Side-chain swaps in a nanobody directed at a clostridial HypC-family chaperone

The target was a hydrogenase formation chaperone of the HypC/HybG/HupF family from Clostridium. Its site comprised a helical stretch near the C-terminus, together with neighbouring strands and loops. All structures and outcomes described here were predicted by computation, and none was tested experimentally.

Target sequence: MGITIPLKVIEIKGNEAVGEINGMRKNVRIDFIDSLEEGDYILINSGVALNKVSKKDALEIKEYMDSMSKL

Starting nanobody: QVQLVESGGGSVQAGGSLRLSCAASGSTFGIFLMGWYRQAPGKQRELVAAIFSDGSTSYADFVKGRFTISRDNAKNTVYLQMNSLKPEDTAVYYCKAIQLASSSRGTSESYWGQGTQVTVSS

A model of the two together, with the target as the first chain:
């Protein structure tokens, strides 16, 4: 079961990138996204980037995730 | 292009309830998140609640336990059930949607409604 989370792109290597959230780095496949650059924001699921998102939207999604009340 | 229309605002006494609605229309494919913000006079706009495309929900700490967000997927409409209202909940409530791009070259877009007034008197 995968969760969709926002990452900031730190490094791009061909069809893969290193993204970061909350200081943690993750390797992801970026085959579905054109024109990705370092500093861009993406939504990922199960190790695959699904969409590019604006910085504002990424930070807002992260804020909602951070403020979730879960048991 | 997505248009968001809020309804259901009004005046109520403290302890009362209101149900807000936000209907999305236009090119609504790819909406990832719909949610509610509020802004009281002289204050910054703040998050209230959101519902993601997978049905998961998020609530600001100040409204947990009193408000419930829900969605009718067939109508692209979200609802905010507001119970146990306090004078501090008085604000203009705005609906927001985040829409993901349908192509590999696009990025997300955000849309706002015009807002609906909620007034809670003591």
């Amino acid at each position: 079961m995968g969760i969709t989370i926002p990452l900031k792109v730190i490094e791009i290597k061909g069809n893969e990138a290193v993204g970061e959230i909350n200081g943690m780095r993750k390797n992801v496949r970026i085959d579905f996204i054109d024109s990705l650059e370092e500093g861009d924001y993406i939504l990922i699921n199960s190790g695959v980037a699904l969409n590019k998102v604006s910085k504002k939207d990424a930070l807002e999604i992260k804020e909602y995730m951070d403020s979730m009340s879960k048991l | 292009q997505v248009q968001l229309v809020e309804s259901g605002g009004g005046s109520v006494q403290a302890g009362g309830s209101l149900r807000l609605s936000c209907a999305a229309s236009g090119s609504t494919f790819g909406i990832f998140l719909m949610g509610w913000y509020r802004q009281a006079p002289g204050k910054q706009r703040e998050l209230v609640a959101a519902i993601f495309s997978d049905g998961s929900t998020s609530y600001a700490d100040f409204v947990k336990g009193r408000f419930t967000i829900s969605r009718d997927n067939a109508k692209n409409t979200v609802y905010l059930q507001m119970n146990s209202l306090k004078p501090e909940d008085t604000a203009v409530y705005y609906c927001k949607a985040i829409q993901l791009a349908s192509s590999s070259r696009g990025t997300s877009e955000s849309y706002w409604g015009q807002g609906t007034q909620v007034t809670v008197s003591s």

Residues were numbered sequentially along each chain, without an antibody numbering scheme. In the starting model, the binder's CDR1, CDR2 and framework gathered around the target's Ile61 and Tyr64, while CDR3 ran along Asn51 to Ser54 and reached Asp34, Asp57 and Glu60. Each mutant was made from, and compared with, the best design so far, called the baseline.

With G30N+F32Y in CDR1, binding was predicted to be better. The binder's Phe32 had rested against the target's Thr4, Leu43 and Ile61. Tyrosine kept the latter two contacts and hydrogen-bonded to the Thr4 backbone, while position 30 made no lasting contact before or after. Elsewhere, the binder's Phe52 and Asp54 gained the target's Ile3, and its Arg105 lost a salt bridge to Asp34. A hydroxyl added to a well-placed ring was the likelier source of the gain, although the swaps were not separated. Both entered the baseline.

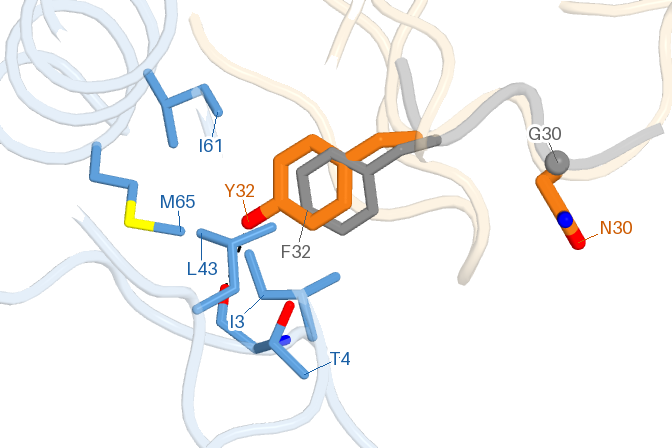
G30N+F32Y near the target's Thr4, Leu43 and Ile61, with old side chains in gray, new ones in orange and target residues in blue. Only one of the repeated predictions is pictured each time, with dashes for its possible hydrogen bonds; the description keeps to bonds found in a majority of the models.

The predicted grip of the L100F mutant loosened sharply. Leu100, in the binder's CDR3, had lain against the target's Leu43 and Asn51, and with phenylalanine no reliable complex could be modelled. Both side chains are hydrophobic, so the larger, flatter ring may simply not have fitted.

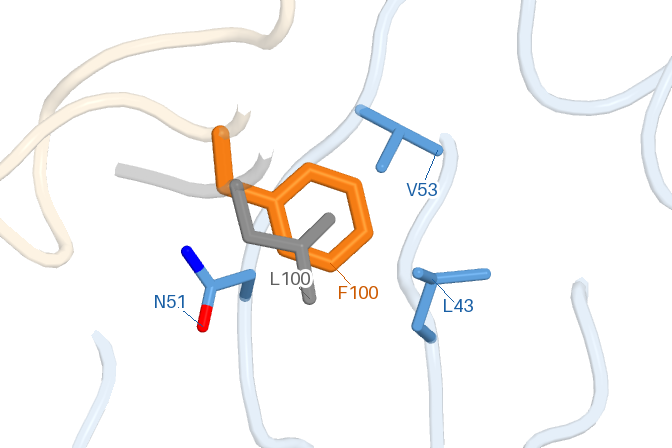
L100F beside the target's Leu43, Asn51 and Val53.

The computed affinity of L100R+S108T came out far behind the baseline, with no dependable binding arrangement. Arginine brought a charge to the spot that Leu100 had filled beside the target's Leu43. The binder's Ser108, also in CDR3, had paired backbones with Lys52, touched Val53, and hydrogen-bonded to Asp57 and the Ser54 backbone. Threonine's extra methyl group might have crowded that network, but either swap could have been responsible.

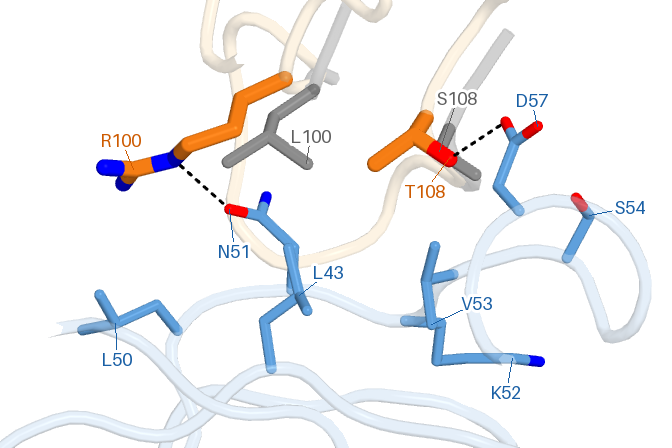
L100R+S108T with the target's Leu43, Asn51, Lys52, Val53 and Asp57.

Once F52P+Y59K was made in CDR2, the binder was expected to hold the target far more loosely, and its placement became uncertain. The binder's Phe52 had covered the target's Ile3, Tyr64, Met65 and Met68, whereas Tyr59 only grazed Ser67 and Leu71. Suspicion therefore fell mainly on proline, which removed a broad hydrophobic surface and constrained the backbone.

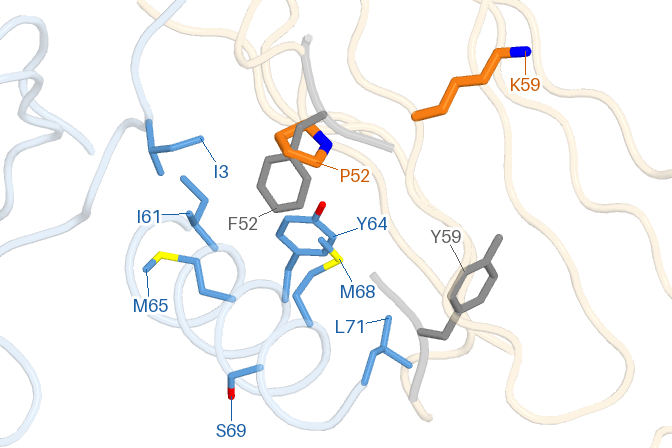
F52P+Y59K near the target's Ile3, Tyr64, Met65, Met68 and Leu71.

With Y32K+K96L, predicted binding was much poorer, and no convincing complex emerged. Lysine replaced the ring that had lain on the target's Leu43 and Ile61, while leucine in CDR3 removed the charge with which Lys96 had paired with the target's Glu60. Each swap plausibly mismatched its surroundings, though their shares of the loss were unknown.

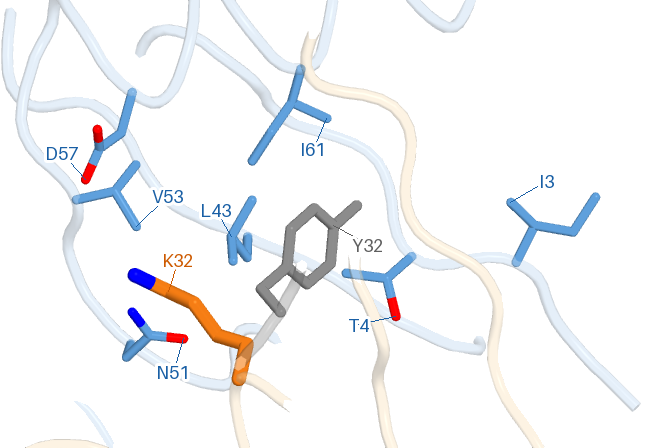
Y32K among the target's Thr4, Leu43 and Ile61.

The modelled grip of G35R+R105P weakened greatly, leaving no trustworthy pose. The binder's Gly35, in CDR1, had made no stable contact, and Arg105, in CDR3, had leaned on the target's Asp34. These sparse contacts did not explain so large a loss. Arginine may have lacked room where glycine had been, or proline may have distorted the loop.

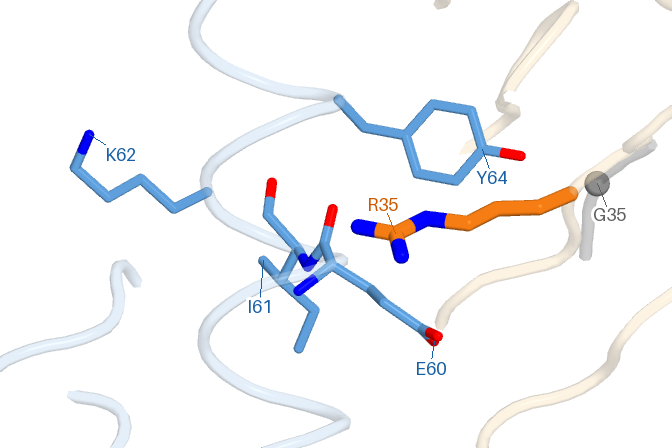
G35R, laid onto the earlier design's pose, near the target's Glu60, Ile61 and Tyr64.

For Y32F+E109S, predicted affinity fell behind the baseline. Phenylalanine still touched the target's Thr4, Leu43 and Ile61, but the hydrogen bond to the Thr4 backbone vanished, as did the contacts of the binder's Phe52 and Asp54 with Ile3. Position 109 in CDR3 merely brushed Asp57 with either side chain. Because Asn30 was still present, this reversal suggested that tyrosine had supplied the earlier gain, although E109S may have contributed to the decline.

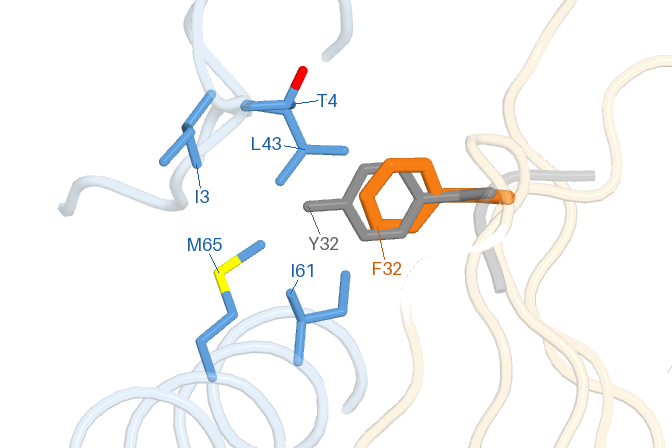
Y32F with the target's Ile3, Thr4, Leu43 and Ile61.

After F52L, the binder was predicted to grip more loosely than the baseline. Leucine retained the target's Tyr64 but no longer reached Ile3, Met65 or Met68. The binder's Ser56 gained a backbone hydrogen bond to Tyr64, yet its Tyr37 and Leu47 lost their contacts with that residue, and Tyr32 lost its bond to Thr4. A smaller hydrophobic side chain apparently could not span the patch that phenylalanine had covered.

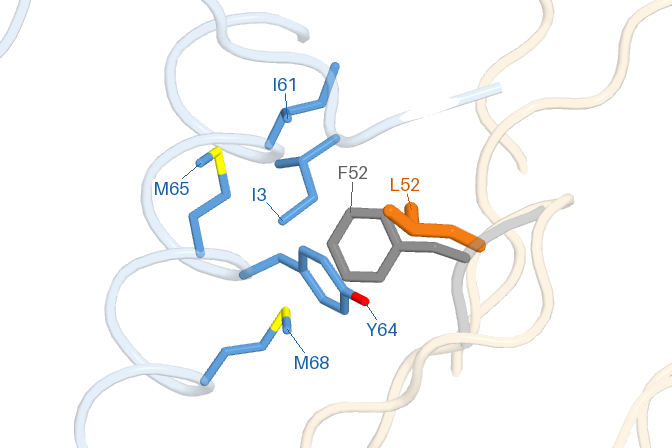
F52L facing the target's Ile3, Tyr64, Met65 and Met68.

With Y32L+Y59R, binding was expected to be poorer. Leucine at position 32 kept only the target's Ile61, giving up Leu43 and the bond to Thr4, while Arg59 remained marginal beside Ser67. The binder's Phe52 lost Ile3 and Met65, and its Asp54 shifted from Ile3 to Met1. This again pointed to a need for an aromatic ring at position 32, though the swap was not tested alone.

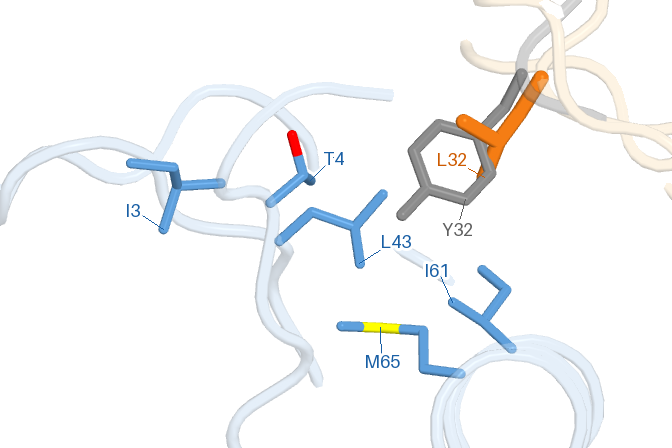
Y32L near the target's Thr4, Leu43 and Ile61.

The computed grip of L100P slackened severely, and the binder found no well-defined position. Proline offered less reach toward the target's Leu43 and Asn51 and restricted the CDR3 backbone. Taken with the phenylalanine result, this suggested that the position depended on leucine's particular size and shape.

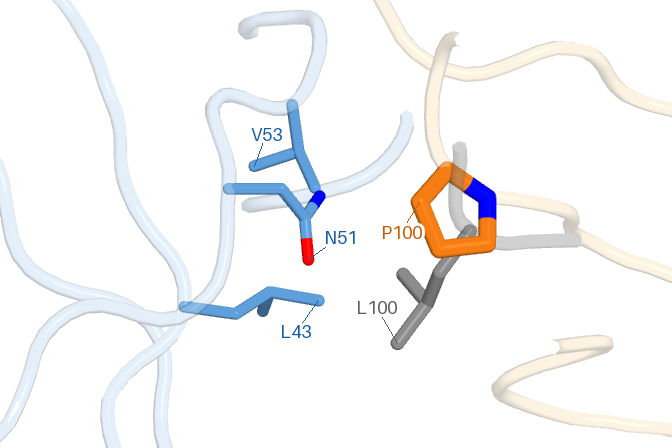
L100P beside the target's Leu43, Asn51 and Val53.

The predicted affinity of Y32M+L33D trailed the baseline by a wide margin, without a credible complex. Methionine lacked the ring and hydroxyl that had engaged the target's Thr4, Leu43 and Ile61. Aspartate put a negative charge where the binder's Leu33 had rested on Tyr64, on a helix that already carried several acidic residues. Either change, or both, could have disrupted the CDR1 surface.

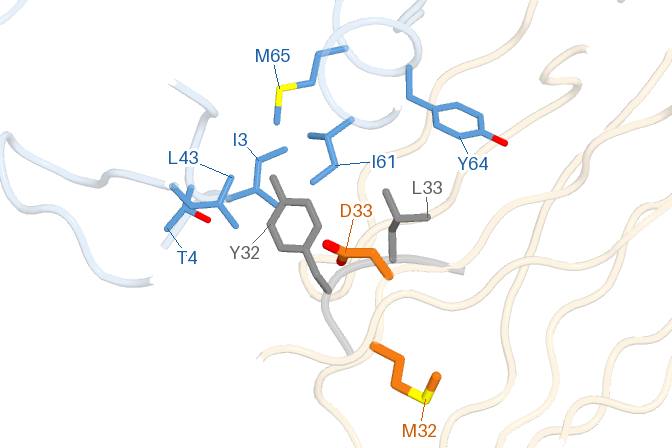
Y32M+L33D, laid onto the earlier design's pose, with the target's Thr4, Leu43, Ile61 and Tyr64.

Once S108Y was introduced, the binder was predicted to hold on far more weakly, and no pose could be assigned with confidence. Serine had sat close against the target's Lys52 to Ser54 and bonded to Asp57. Tyrosine also carries a hydroxyl, but at the end of a bulky ring that probably could not enter so close a fit.

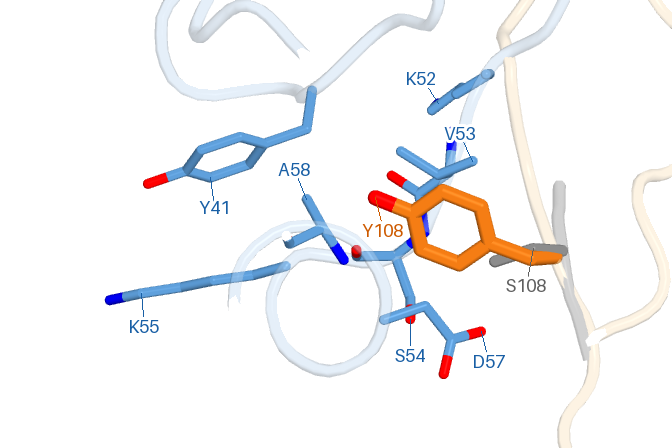
S108Y, laid onto the earlier design's pose, near the target's Lys52, Val53, Ser54 and Asp57.

With S58I in CDR2, modelled binding was far poorer, and the complex was no longer reliably formed. The binder's Ser58 had hydrogen-bonded to the backbone of the target's Tyr64 while touching that residue and Met68. Although these neighbours could suit a hydrophobic group, isoleucine removed the hydroxyl and added branched bulk, either of which might have been costly.

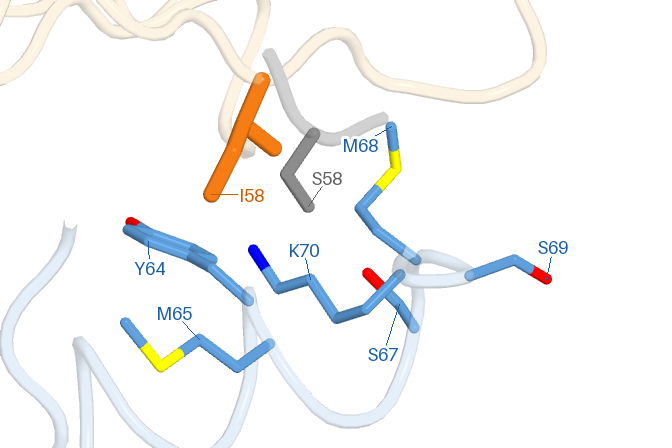
S58I beside the target's Tyr64, Ser67 and Met68.

The expected grip of T107P loosened markedly, with no secure placement on the target. Thr107, in CDR3, had lain against the target's Lys52 and hydrogen-bonded to the backbones of Lys52 and Ser54. Proline has neither a hydroxyl nor a backbone amide hydrogen, and it probably upset the alignment of the loop along this segment.

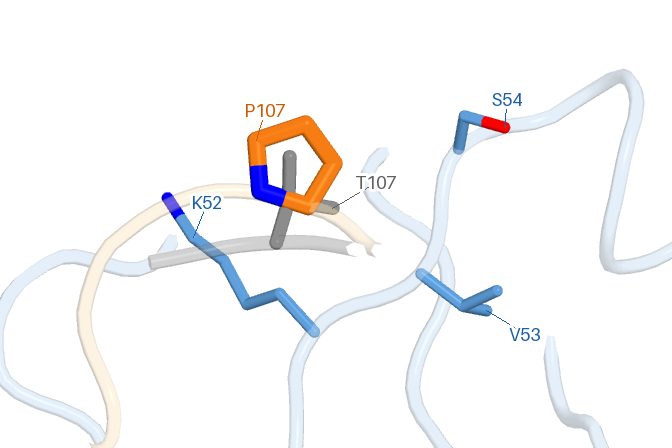
T107P next to the target's Lys52, Val53 and Ser54.

The computed affinity of I98Y came out ahead of the baseline. Tyrosine preserved the contacts that this CDR3 position had made with the target's Asp57 and Ile61 and added a hydrogen bond to Glu60. A ring tipped with a hydroxyl seemed well suited to a helix face mixing hydrophobic and acidic groups. The surrounding interface also shifted: the binder's Leu33 gained Ile61, Leu100 moved from Leu43 to Leu50, Tyr32 touched Thr4 instead of hydrogen-bonding to it, and Ser104 lost its backbone bond to Asp34. The swap joined the baseline.

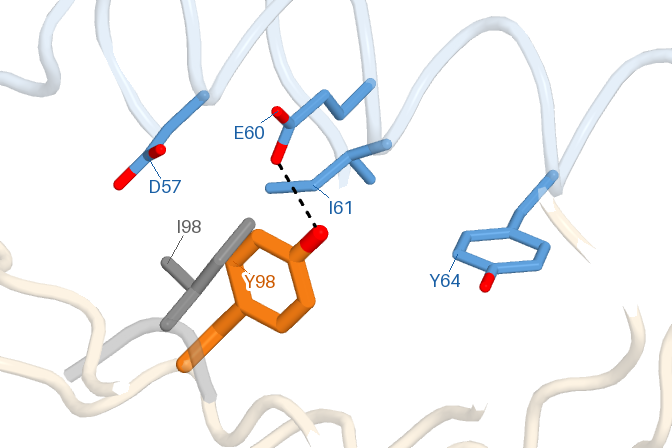
I98Y against the target's Asp57, Glu60, Ile61 and Tyr64.

After F29S+S104P, the binder was predicted to grip more tightly than the baseline. Position 29 in CDR1 made no persistent contact with either side chain. In CDR3, Ser104 had touched the target's Phe32 and hydrogen-bonded to its backbone, and proline kept only the packing. The contacts did not account for the gain. Proline may have steadied a favourable turn, but neither swap was isolated. Both were retained.

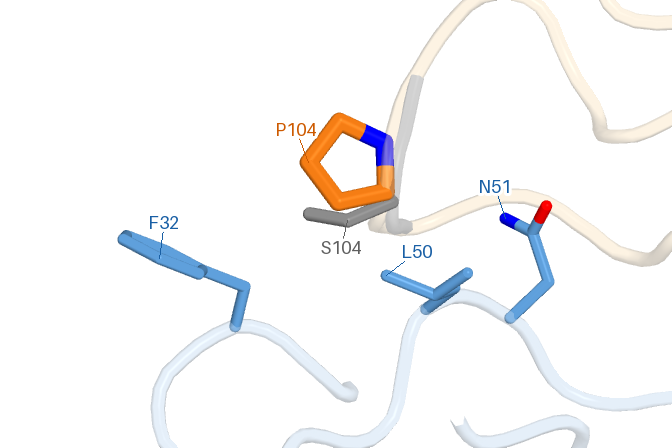
S104P near the target's Phe32, Leu50 and Asn51.

The best design overall thus carried F29S+G30N+F32Y+I98Y+S104P. Its predicted binding was far better than that of the starting nanobody, and its interface was modelled with confidence.

Final nanobody: QVQLVESGGGSVQAGGSLRLSCAASGSTSNIYLMGWYRQAPGKQRELVAAIFSDGSTSYADFVKGRFTISRDNAKNTVYLQMNSLKPEDTAVYYCKAYQLASSPRGTSESYWGQGTQVTVSS

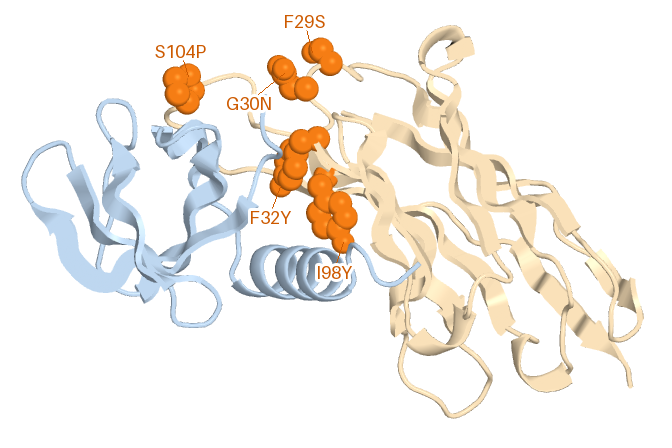
The final complex, with the target in pale blue, the binder in pale orange and side chains that differ from the start as orange spheres.

The predictions favoured aromatic side chains at three binder positions: tyrosine at 32 against the target's Thr4, Leu43 and Ile61; phenylalanine at 52 across Ile3, Met65 and Met68; and tyrosine at 98, resting on Asp57 and Ile61 while bonding to Glu60. They also favoured keeping small hydroxyl-bearing residues where the binder lay close to the target's backbone, namely Ser58 at Tyr64 and Thr107 and Ser108 at Lys52, along with leucine at 100 beside Leu50 and Asn51. The final model further retained hydrophobic Leu33 on Ile61, framework packing around Tyr64, and a positive Lys96 paired with Asp57 and Glu60, although positions 33 and 96 were changed only in double mutants.

The predictions argued against non-aromatic residues at binder positions 32 and 52, added bulk at 58, 100 and 108, and, less certainly, charges on the hydrophobic contacts. Proline appeared in an improved design only at 104, and mutants carrying it at 52, 100, 105 or 107 all fared far worse. The favoured binder covered the target's hydrophobic patches with rings, met its acidic helix with a hydroxyl and a positive charge, and stayed compact along its backbone.